# Reshaping a minibinder against a short chain dehydrogenase

The starting design is a 78-residue minibinder whose four helices all reach its target, a short chain dehydrogenase from Actinomycetes. Nothing here is measured: structures and outcomes alike are computer predictions.

Target: MLLGLLADGNDPRVVTVSSANHRQGRLYFDDLSGERTYSPMRFYNQSKFANAVFGWELHRRLTAAGSPVRSLLAHPGYTATGLQTSAPVGMVKMVFGRILIPLAQTPDQGALPQLYAATAPEVESGQFFGPDGMGELRGSPKRVRLSPAAADAETGRRLWELSERLTAVRFAIE

Starting design: SEEEVRAAVKREFEFLLGFSPEQRKAIYEMSLEVNKDDPDMREILEILNRMFQAYDEDDPFSDELRELLNELVKAIAR

Modelled complex:
């Protein structure tokens, strides 16, 4: 298991990638696949909320075990990936592309919060980093808030146990 | 065709609804600044902003939103 190997390393960390959109998400344990209500945004927000819950729960468990491994969260803001680009070309694509151009970050710029979480010596386990610009869409790394719902202990426990059942893997945190 | 354009505009609007209200405000303000010298883009952005304000998850088919969508399609086609 990688956690054991990480604990033997120098300055070990796990960085879990989430989104500012985690704040719009919830876990629907009876509909994790989104089958009951079709909504790509709801499914995306749920996945990012789950990542946030996982990163926080990992932090809690590592801390309780006295592990040297730090669990951190980060999100890149927005990088122009072409997600949801409809196949139609022409005016509509050009117009909406121009709307989104100001948000575009290079891959290097979008990676800065994750790199900060992975490398900066001053970070503490459980911290969450994202861009410092308006709406957390772009900018330099800054500590940002984790949604209180993502830090709920019961939600974290339920997600952890479900993840172990679905993957048939137990995370040995010692 | 006009129906294809309308469907594409609707899909792009729905994509943008995936952002939080705070993020959508930031997108509007950043895009307005970058496109400040283009009056057609300014009109498009203003219509889109009104669509975000008119959008109600409990009534996504409001007459106001439909009229704004029609305005947006016309502005883009121009």
């Amino acid at each position: 298991m990688l956690l054991g190997l990480l604990a033997d390393g120098n300055d070990p960390r796990v960085v879990t990638v989430s989104s500012a959109n985690h704040r719009q998400g919830r876990l629907y344990f009876d509909d994790l696949s989104g089958e009951r209500t079709y909504s790509p945004m709801r499914f995306y927000n749920q996945s990012k909320f789950a990542n946030a819950v996982f990163g926080w729960e990992l932090h809690r468990r590592l801390t309780a075990a006295g592990s040297p491994v730090r669990s951190l969260l980060a999100h890149p803001g927005y990088t122009a990936t072409g997600l949801q680009t409809s196949a139609p070309v022409g005016m509509v694509k050009m117009v909406f592309g121009r709307i989104l151009i100001p948000l575009a970050q290079t891959p290097d710029q979008g990676a800065l919060p994750q790199l900060y979480a992975a490398t900066a010596p001053e970070v503490e386990s459980g911290q969450f980093f994202g861009p410092d610009g308006m709406g957390e869409l772009r900018g330099s790394p800054k500590r940002v808030r984790l949604s209180p719902a993502a830090a709920d202990a019961e939600t974290g426990r339920r997600l952890w146990e479900l993840s172990e059942r679905l993957t048939a893997v137990r995370f040995a945190i010692e | 065709s006009e129906e294809e354009v309308r469907a594409a505009v609707k899909r792009e609007f729905e994509f943008l609804l995936g952002f939080s209200p705070e993020q959508r405000k930031a997108i509007y303000e950043m895009s307005l600044e970058v496109n400040k010298d283009d009056p057609d883009m300014r009109e498009i952005l203003e219509i889109l902003n009104r669509m975000f304000q008119a959008y109600d998850e409990d009534d996504p088919f409001s007459d106001e939103l439909r009229e704004l969508l029609n305005e947006l399609v016309k502005a883009i086609a121009r």

Much of the binder rests on a greasy, helical stretch of the target that includes V92, V95, F96, I99 and L103. The binder's N35 and D38 hold the target's R98, while its first loop lies against the target's Q24, Y78 and L137. All mutations are in the binder, and each design is built on and compared with the best design so far.

## L17Y, L48E and A77W

What do L17Y, L48E and A77W mean for predicted binding? Decline, and a steep one. The old side chains only graze the target, and the new design cannot be placed reliably. One possible cause is the charge that E48 would bring near the target's F96 and I99.

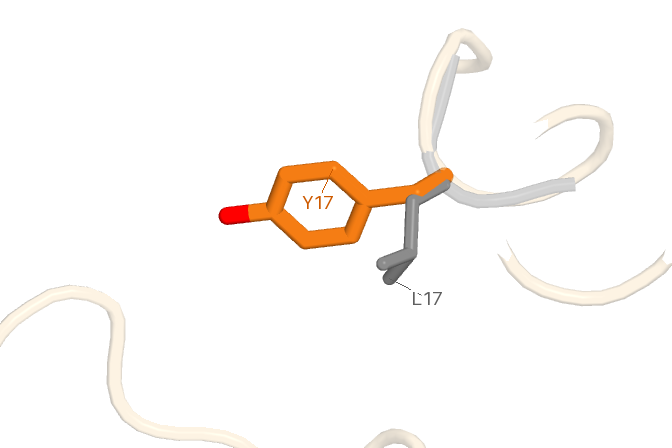
L17Y laid onto the earlier pose, with no target residue near enough to draw; close-ups show old side chains in gray, new ones in orange and target residues in blue. Only one of the repeated predictions is pictured each time, with dashes for its possible hydrogen bonds; a bond that most other predictions lack is treated as absent in the text.

## V34P, D59K and R66K

Are V34P, D59K and R66K predicted to favor binding or disfavor it? Neither, it seems, so the starting design stays. Proline keeps valine's contact with the target's P102, and positions 59 and 66 have no lasting contact before or after. The binder's S31 stops packing against the target's I99, at no apparent cost.

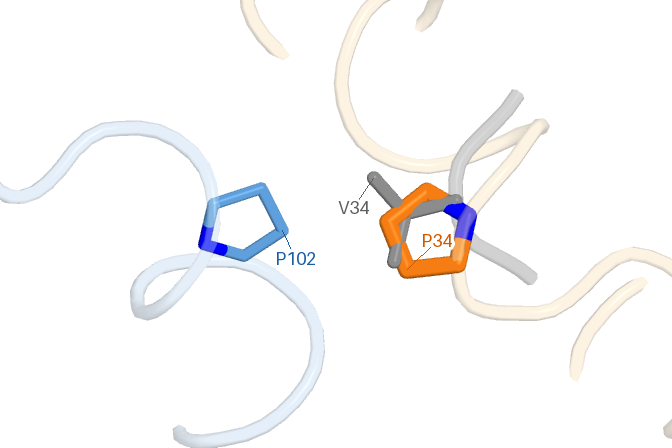
V34P beside the target's P102.

## R11V, E14Y and M30R

Do R11V, E14Y and M30R strengthen or weaken the modelled complex? They weaken it, leaving no dependable arrangement. R11 and E14 are peripheral, but M30 lies against the target's P102, L103 and R138. Arginine may be a poor match for two nonpolar residues and another positive charge.

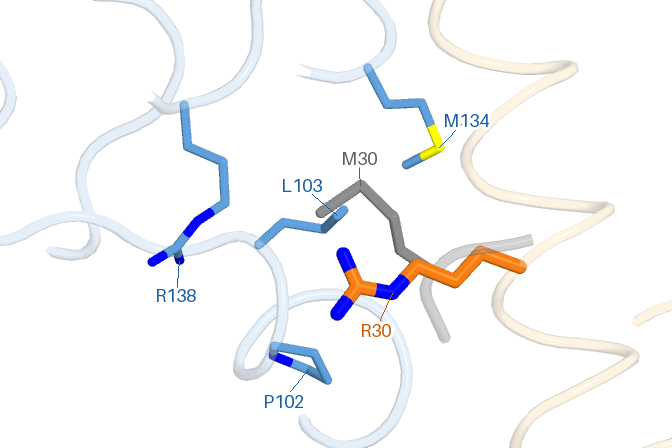
M30R with the target's P102, L103, M134 and R138.

## V9F and L45Y

Would one expect weaker binding with V9F and L45Y? Yes, much weaker binding is predicted. V9 meets the target's V92, and L45 its I99. Aromatic rings may be too bulky there, though the new complex is too uncertain to show it.

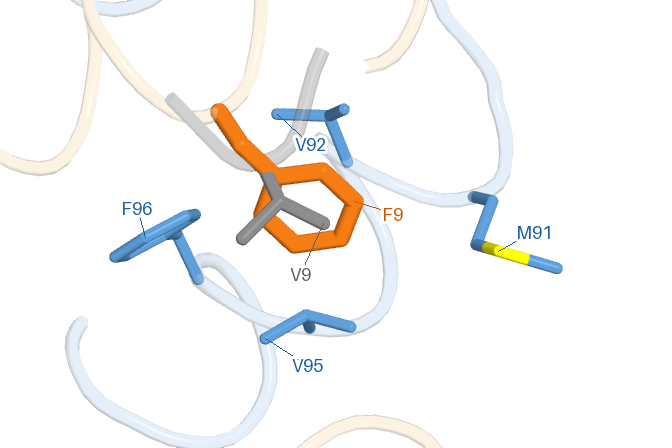
V9F with the target's M91, V92, V95 and F96.

## N35D and L48N

Can you tell whether N35D and L48N lose or gain predicted affinity? They lose it, and the binder's placement becomes unclear. N35 hydrogen-bonds to the target's R98, so aspartate looks a reasonable substitute. Asparagine at 48, however, may sit poorly near the target's nonpolar F96 and I99.

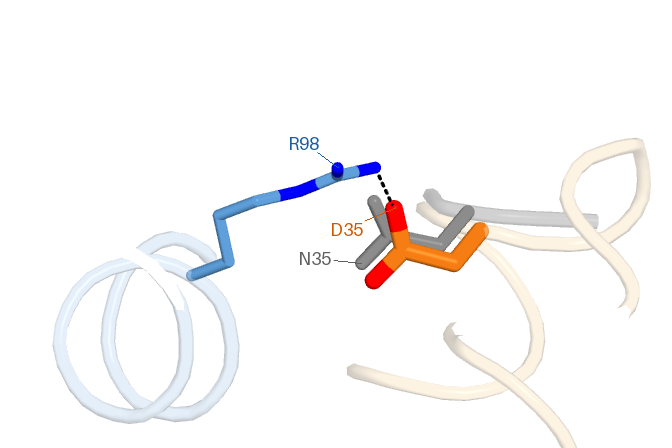
N35D beside the target's R98.

## G18F and M30F

What is your verdict on G18F and M30F: tighter, looser or the same? Tighter, by prediction, and both are carried forward. F18 keeps glycine's backbone hydrogen bond to the target's N21 and adds a ring against its P40, M41 and Y44. F30 still covers the target's P102 and L103 but leaves R138. Elsewhere, the binder's F15 and I27 pick up the target's L100 and L137. Burying more nonpolar surface plausibly explains the pair's gain.

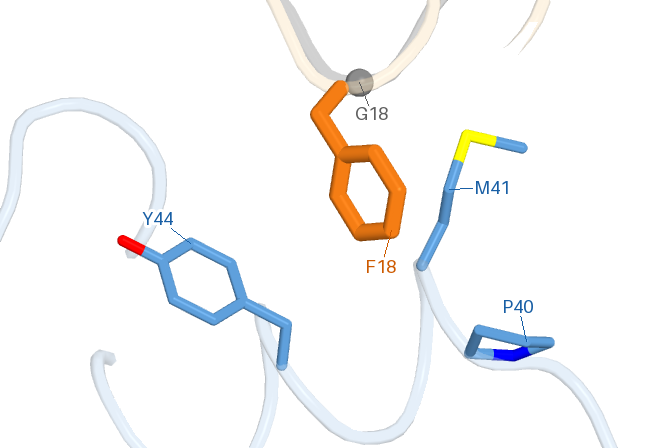
G18F with the target's P40, M41 and Y44.

## S20T, V34R and N35Y

Which word describes the predicted effect of S20T, V34R and N35Y? Improvement, and all three are kept. Where S20 now only brushes the target's Q24, threonine, with its extra methyl group, fits against A20, N21 and Q24. R34 meets the target's P102 more fully than valine does. Y35 lies along the target's R98 and hydrogen-bonds to its backbone, adding packing where asparagine offers just a hydrogen bond. Any of the three may contribute.

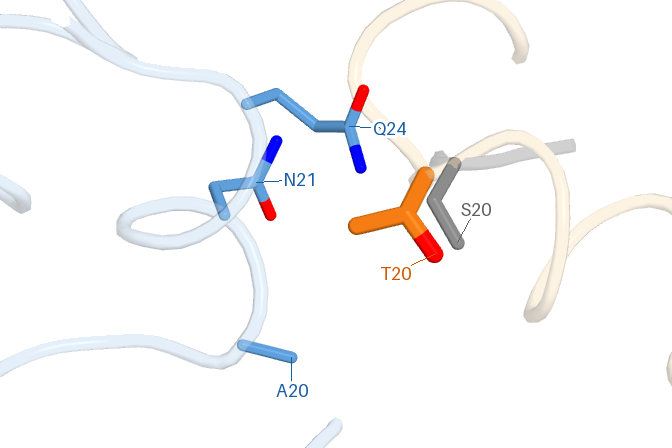
S20T with the target's A20, N21 and Q24.

## F15G and I76P

Should F15G and I76P favor binding or disfavor it? They are predicted to disfavor it strongly. Position 15 lets go of the target's L100, and position 76 of its M91, V92 and V95. Besides giving up that hydrophobic cluster, proline may distort the binder's last helix.

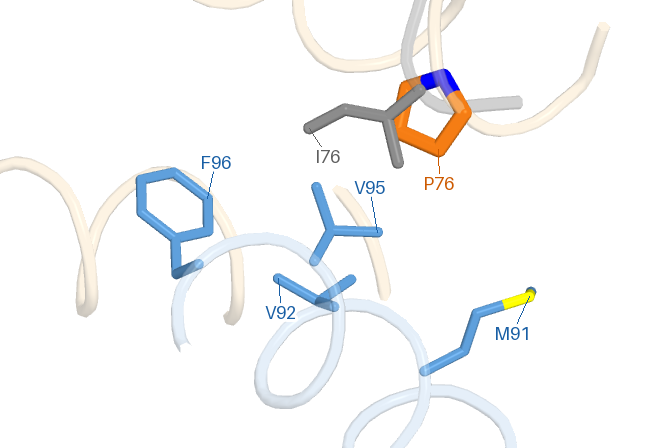
I76P with the target's M91, V92, V95 and F96.

## A8L and E12V

Is the modelled complex stronger or weaker with A8L and E12V? Far weaker. L8 keeps the target's V92 and adds P88, while V12 touches its F96 as glutamate does. These contacts do not explain the drop, a reminder that extra packing is no guarantee.

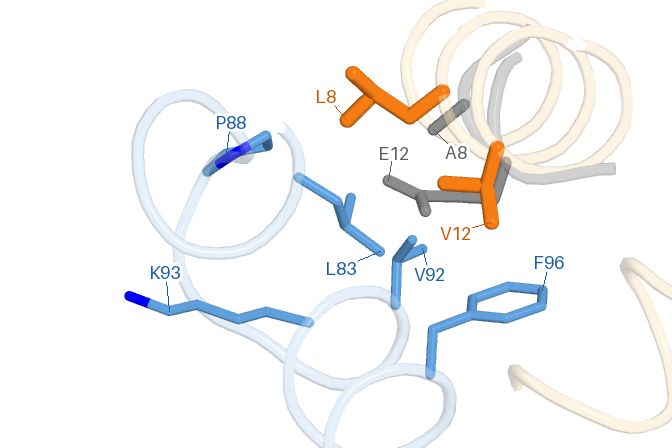
E12V and A8L with the target's L83, P88, V92, K93 and F96.

## V9F, F19Y and I44Y

Would you anticipate poorer binding from V9F, F19Y and I44Y? Yes, the prediction is far poorer, with no trustworthy placement. V9 and I44 rest on the target's V92 and V95, and F19 sits among its Y78, L100 and L137. Each replacement is larger, so crowding is a plausible cause.

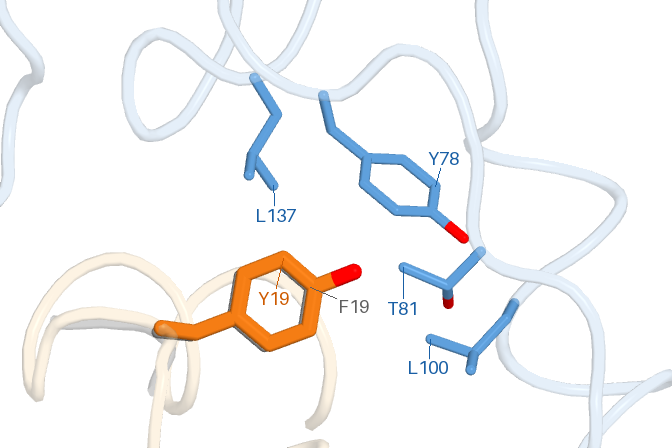
F19Y with the target's Y78, T81, L100 and L137.

## R34K and L48F

Is affinity expected to rise or fall with R34K and L48F? It is expected to fall. Lysine still touches the target's P102, and F48 reaches its I99 as well as the F96 that leucine meets. The contacts give no clear reason for the loss.

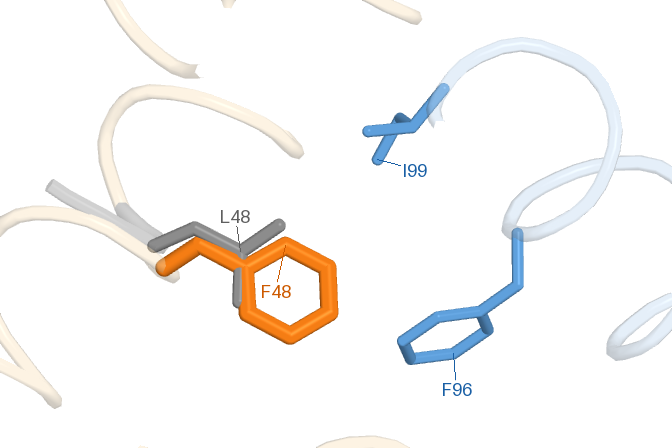
L48F with the target's F96 and I99.

## L17K, A26G and L45F

Tighter, looser or unchanged with L17K, A26G and L45F? Much looser, the prediction says, and how the binder sits is uncertain. L17 hardly reaches the target, but A26 rests on its M134 and L45 on its I99. Glycine removes a methyl group and may loosen the second helix, while phenylalanine may not fit leucine's space.

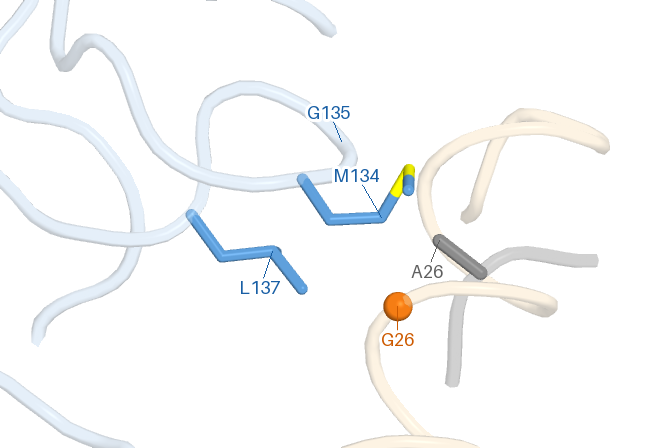
A26G with the target's M134, G135 and L137.

## F15I and Q23R

What verdict sums up predicted binding after F15I and Q23R? Decline. R23 keeps glutamine's contacts with the target's G135 and L137, adding packing against G77 and a hydrogen bond to the E136 backbone. Meanwhile, the binder's I15 and I27 are off the target's L100 and L137. With contacts both gained and lost, the cause stays open.

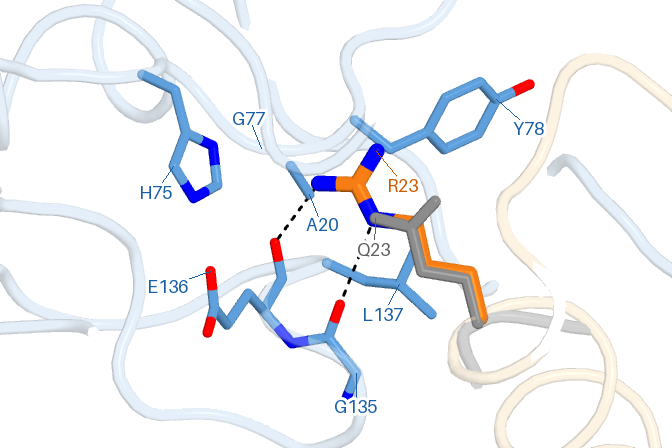
Q23R with target residues including G77, G135, E136 and L137.

## L16V, D38L and L48N

Do L16V, D38L and L48N help or hinder predicted binding? They hinder it greatly, and no convincing complex emerges. L16 and L48 both cover the target's F96, and L16 its L100 too, so shorter or polar replacements probably cover less. Leucine also cannot make D38's salt bridge to the target's R98.

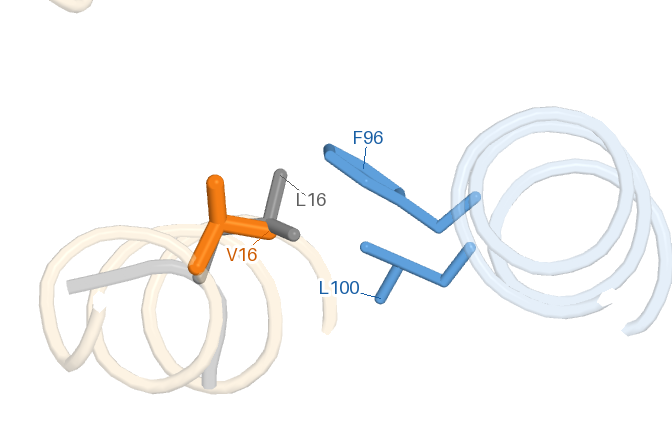
L16V with the target's F96 and L100.

## F15Y, F18Y and F19Y

Do F15Y, F18Y and F19Y strengthen the computed complex or weaken it? They weaken it sharply. Y15 leaves the target's L100. Y18 keeps only the target's M41, losing the N21 hydrogen bond, and Y19 merely skims its N21 and Y78. The added hydroxyl groups may be costly to bury, though which one matters is not resolved.

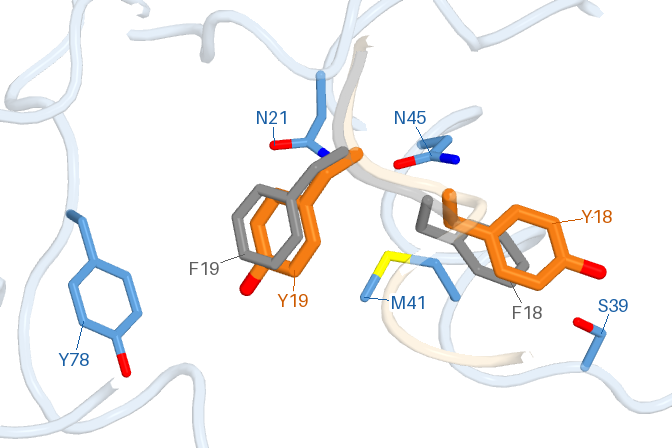
F18Y and F19Y, with the old binder laid onto the new pose, near the target's N21, S39, M41, N45 and Y78.

## F30L and D38E

Should one expect F30L and D38E to reduce binding? Yes, a large reduction is predicted. E38 preserves the salt bridge to the target's R98. In the best design so far, F30 spans the target's P102, L103 and M134, whereas leucine scarcely reaches P102 and M134. This suggests that the site needs a longer reach.

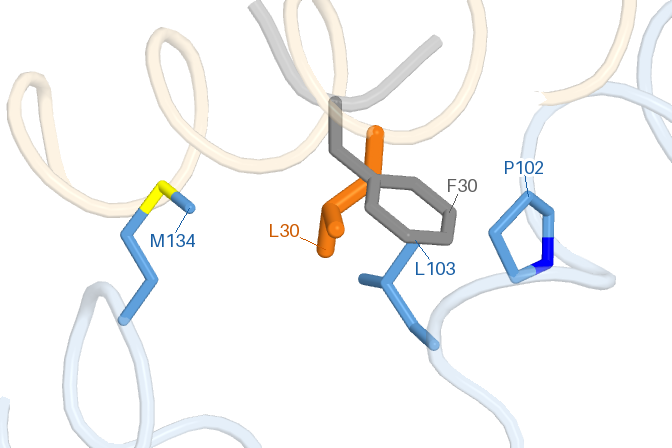
F30L with the target's P102, L103 and M134.

## A8S and F15R

Would you say A8S and F15R gain or lose affinity? They are predicted to gain it, and both are carried forward. Serine stays against the target's V92, while R15 gives up phenylalanine's contact with L100 and finds no steady replacement. The contacts do not account for the gain, but they suggest that packing at position 15 is dispensable.

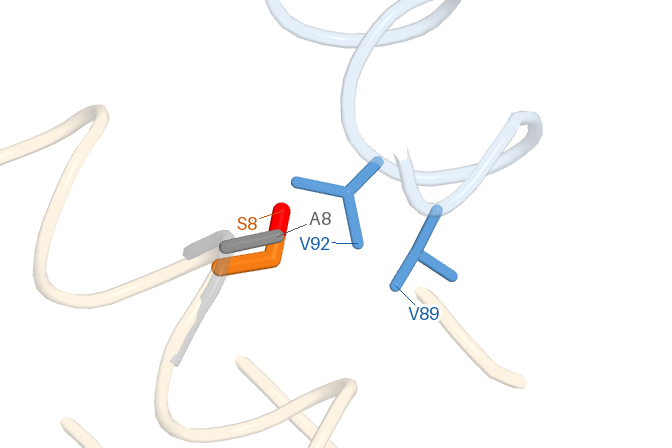
A8S with the target's V89 and V92.

## F13I, F18Y and M41W

How would you judge F13I, F18Y and M41W: tighter, looser or the same? Looser, as modelled. I13 closes in on the target's F96, and this time Y18 keeps all of phenylalanine's contacts. The binder's W41 extends beyond the target's R98 to V95 and I99, but D38 loses its salt bridge and I44 its hold on V95. The bulky tryptophan may be displacing useful neighbors.

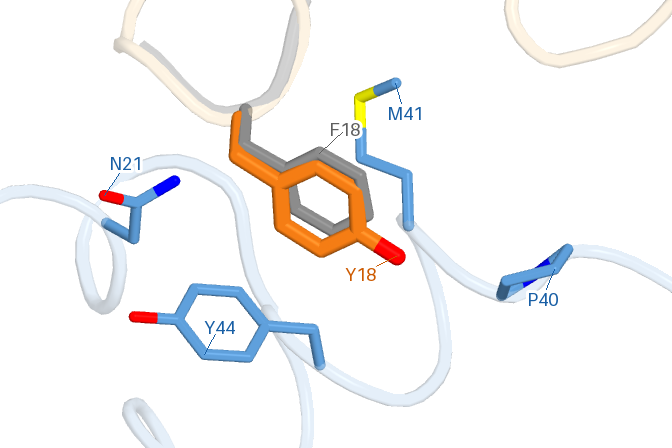
F18Y with the target's N21, P40, M41 and Y44.

## What this target wants from a binder

The best design overall carries A8S, F15R, G18F, S20T, M30F, V34R and N35Y. It is predicted to bind far better than the starting design, with a confidently modelled interface.

Final design: SEEEVRASVKREFERLLFFTPEQRKAIYEFSLERYKDDPDMREILEILNRMFQAYDEDDPFSDELRELLNELVKAIAR

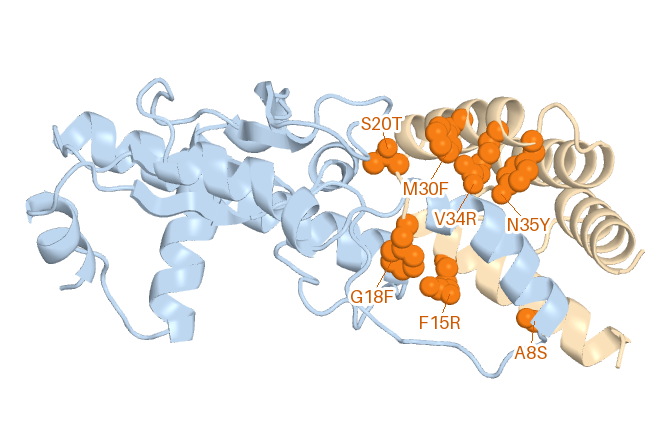
The final complex, with the target in pale blue, the binder in pale orange and side chains that differ from the start as orange spheres.

The predictions favor aliphatic side chains at binder positions 9, 16, 44, 45, 48 and 76, facing the target's hydrophobic stretch from M91 to L100. They favor phenylalanine at 18, against the target's P40, M41 and Y44; at 19, against its Y78, L100 and L137; and at 30, against its P102 and L103.

Around this core, the favored design has a small residue at 8, T20 by the target's N21 and Q24, and R34 on its P102. The binder's Q23 hydrogen-bonds to the target's G135 backbone, while Y35 and an acidic residue at 38 hold the target's R98. The binder's E57, never varied, forms a salt bridge with the target's R42.

The predictions disfavor designs with aromatic rings at 9, 44, 45 or 48, polar residues at 48, leucine at 30, glycine at 26 or proline at 76. Because the mutations come in groups, each of these preferences is an inference. Together they point toward matching side-chain size to each patch while preserving the polar contacts nearby.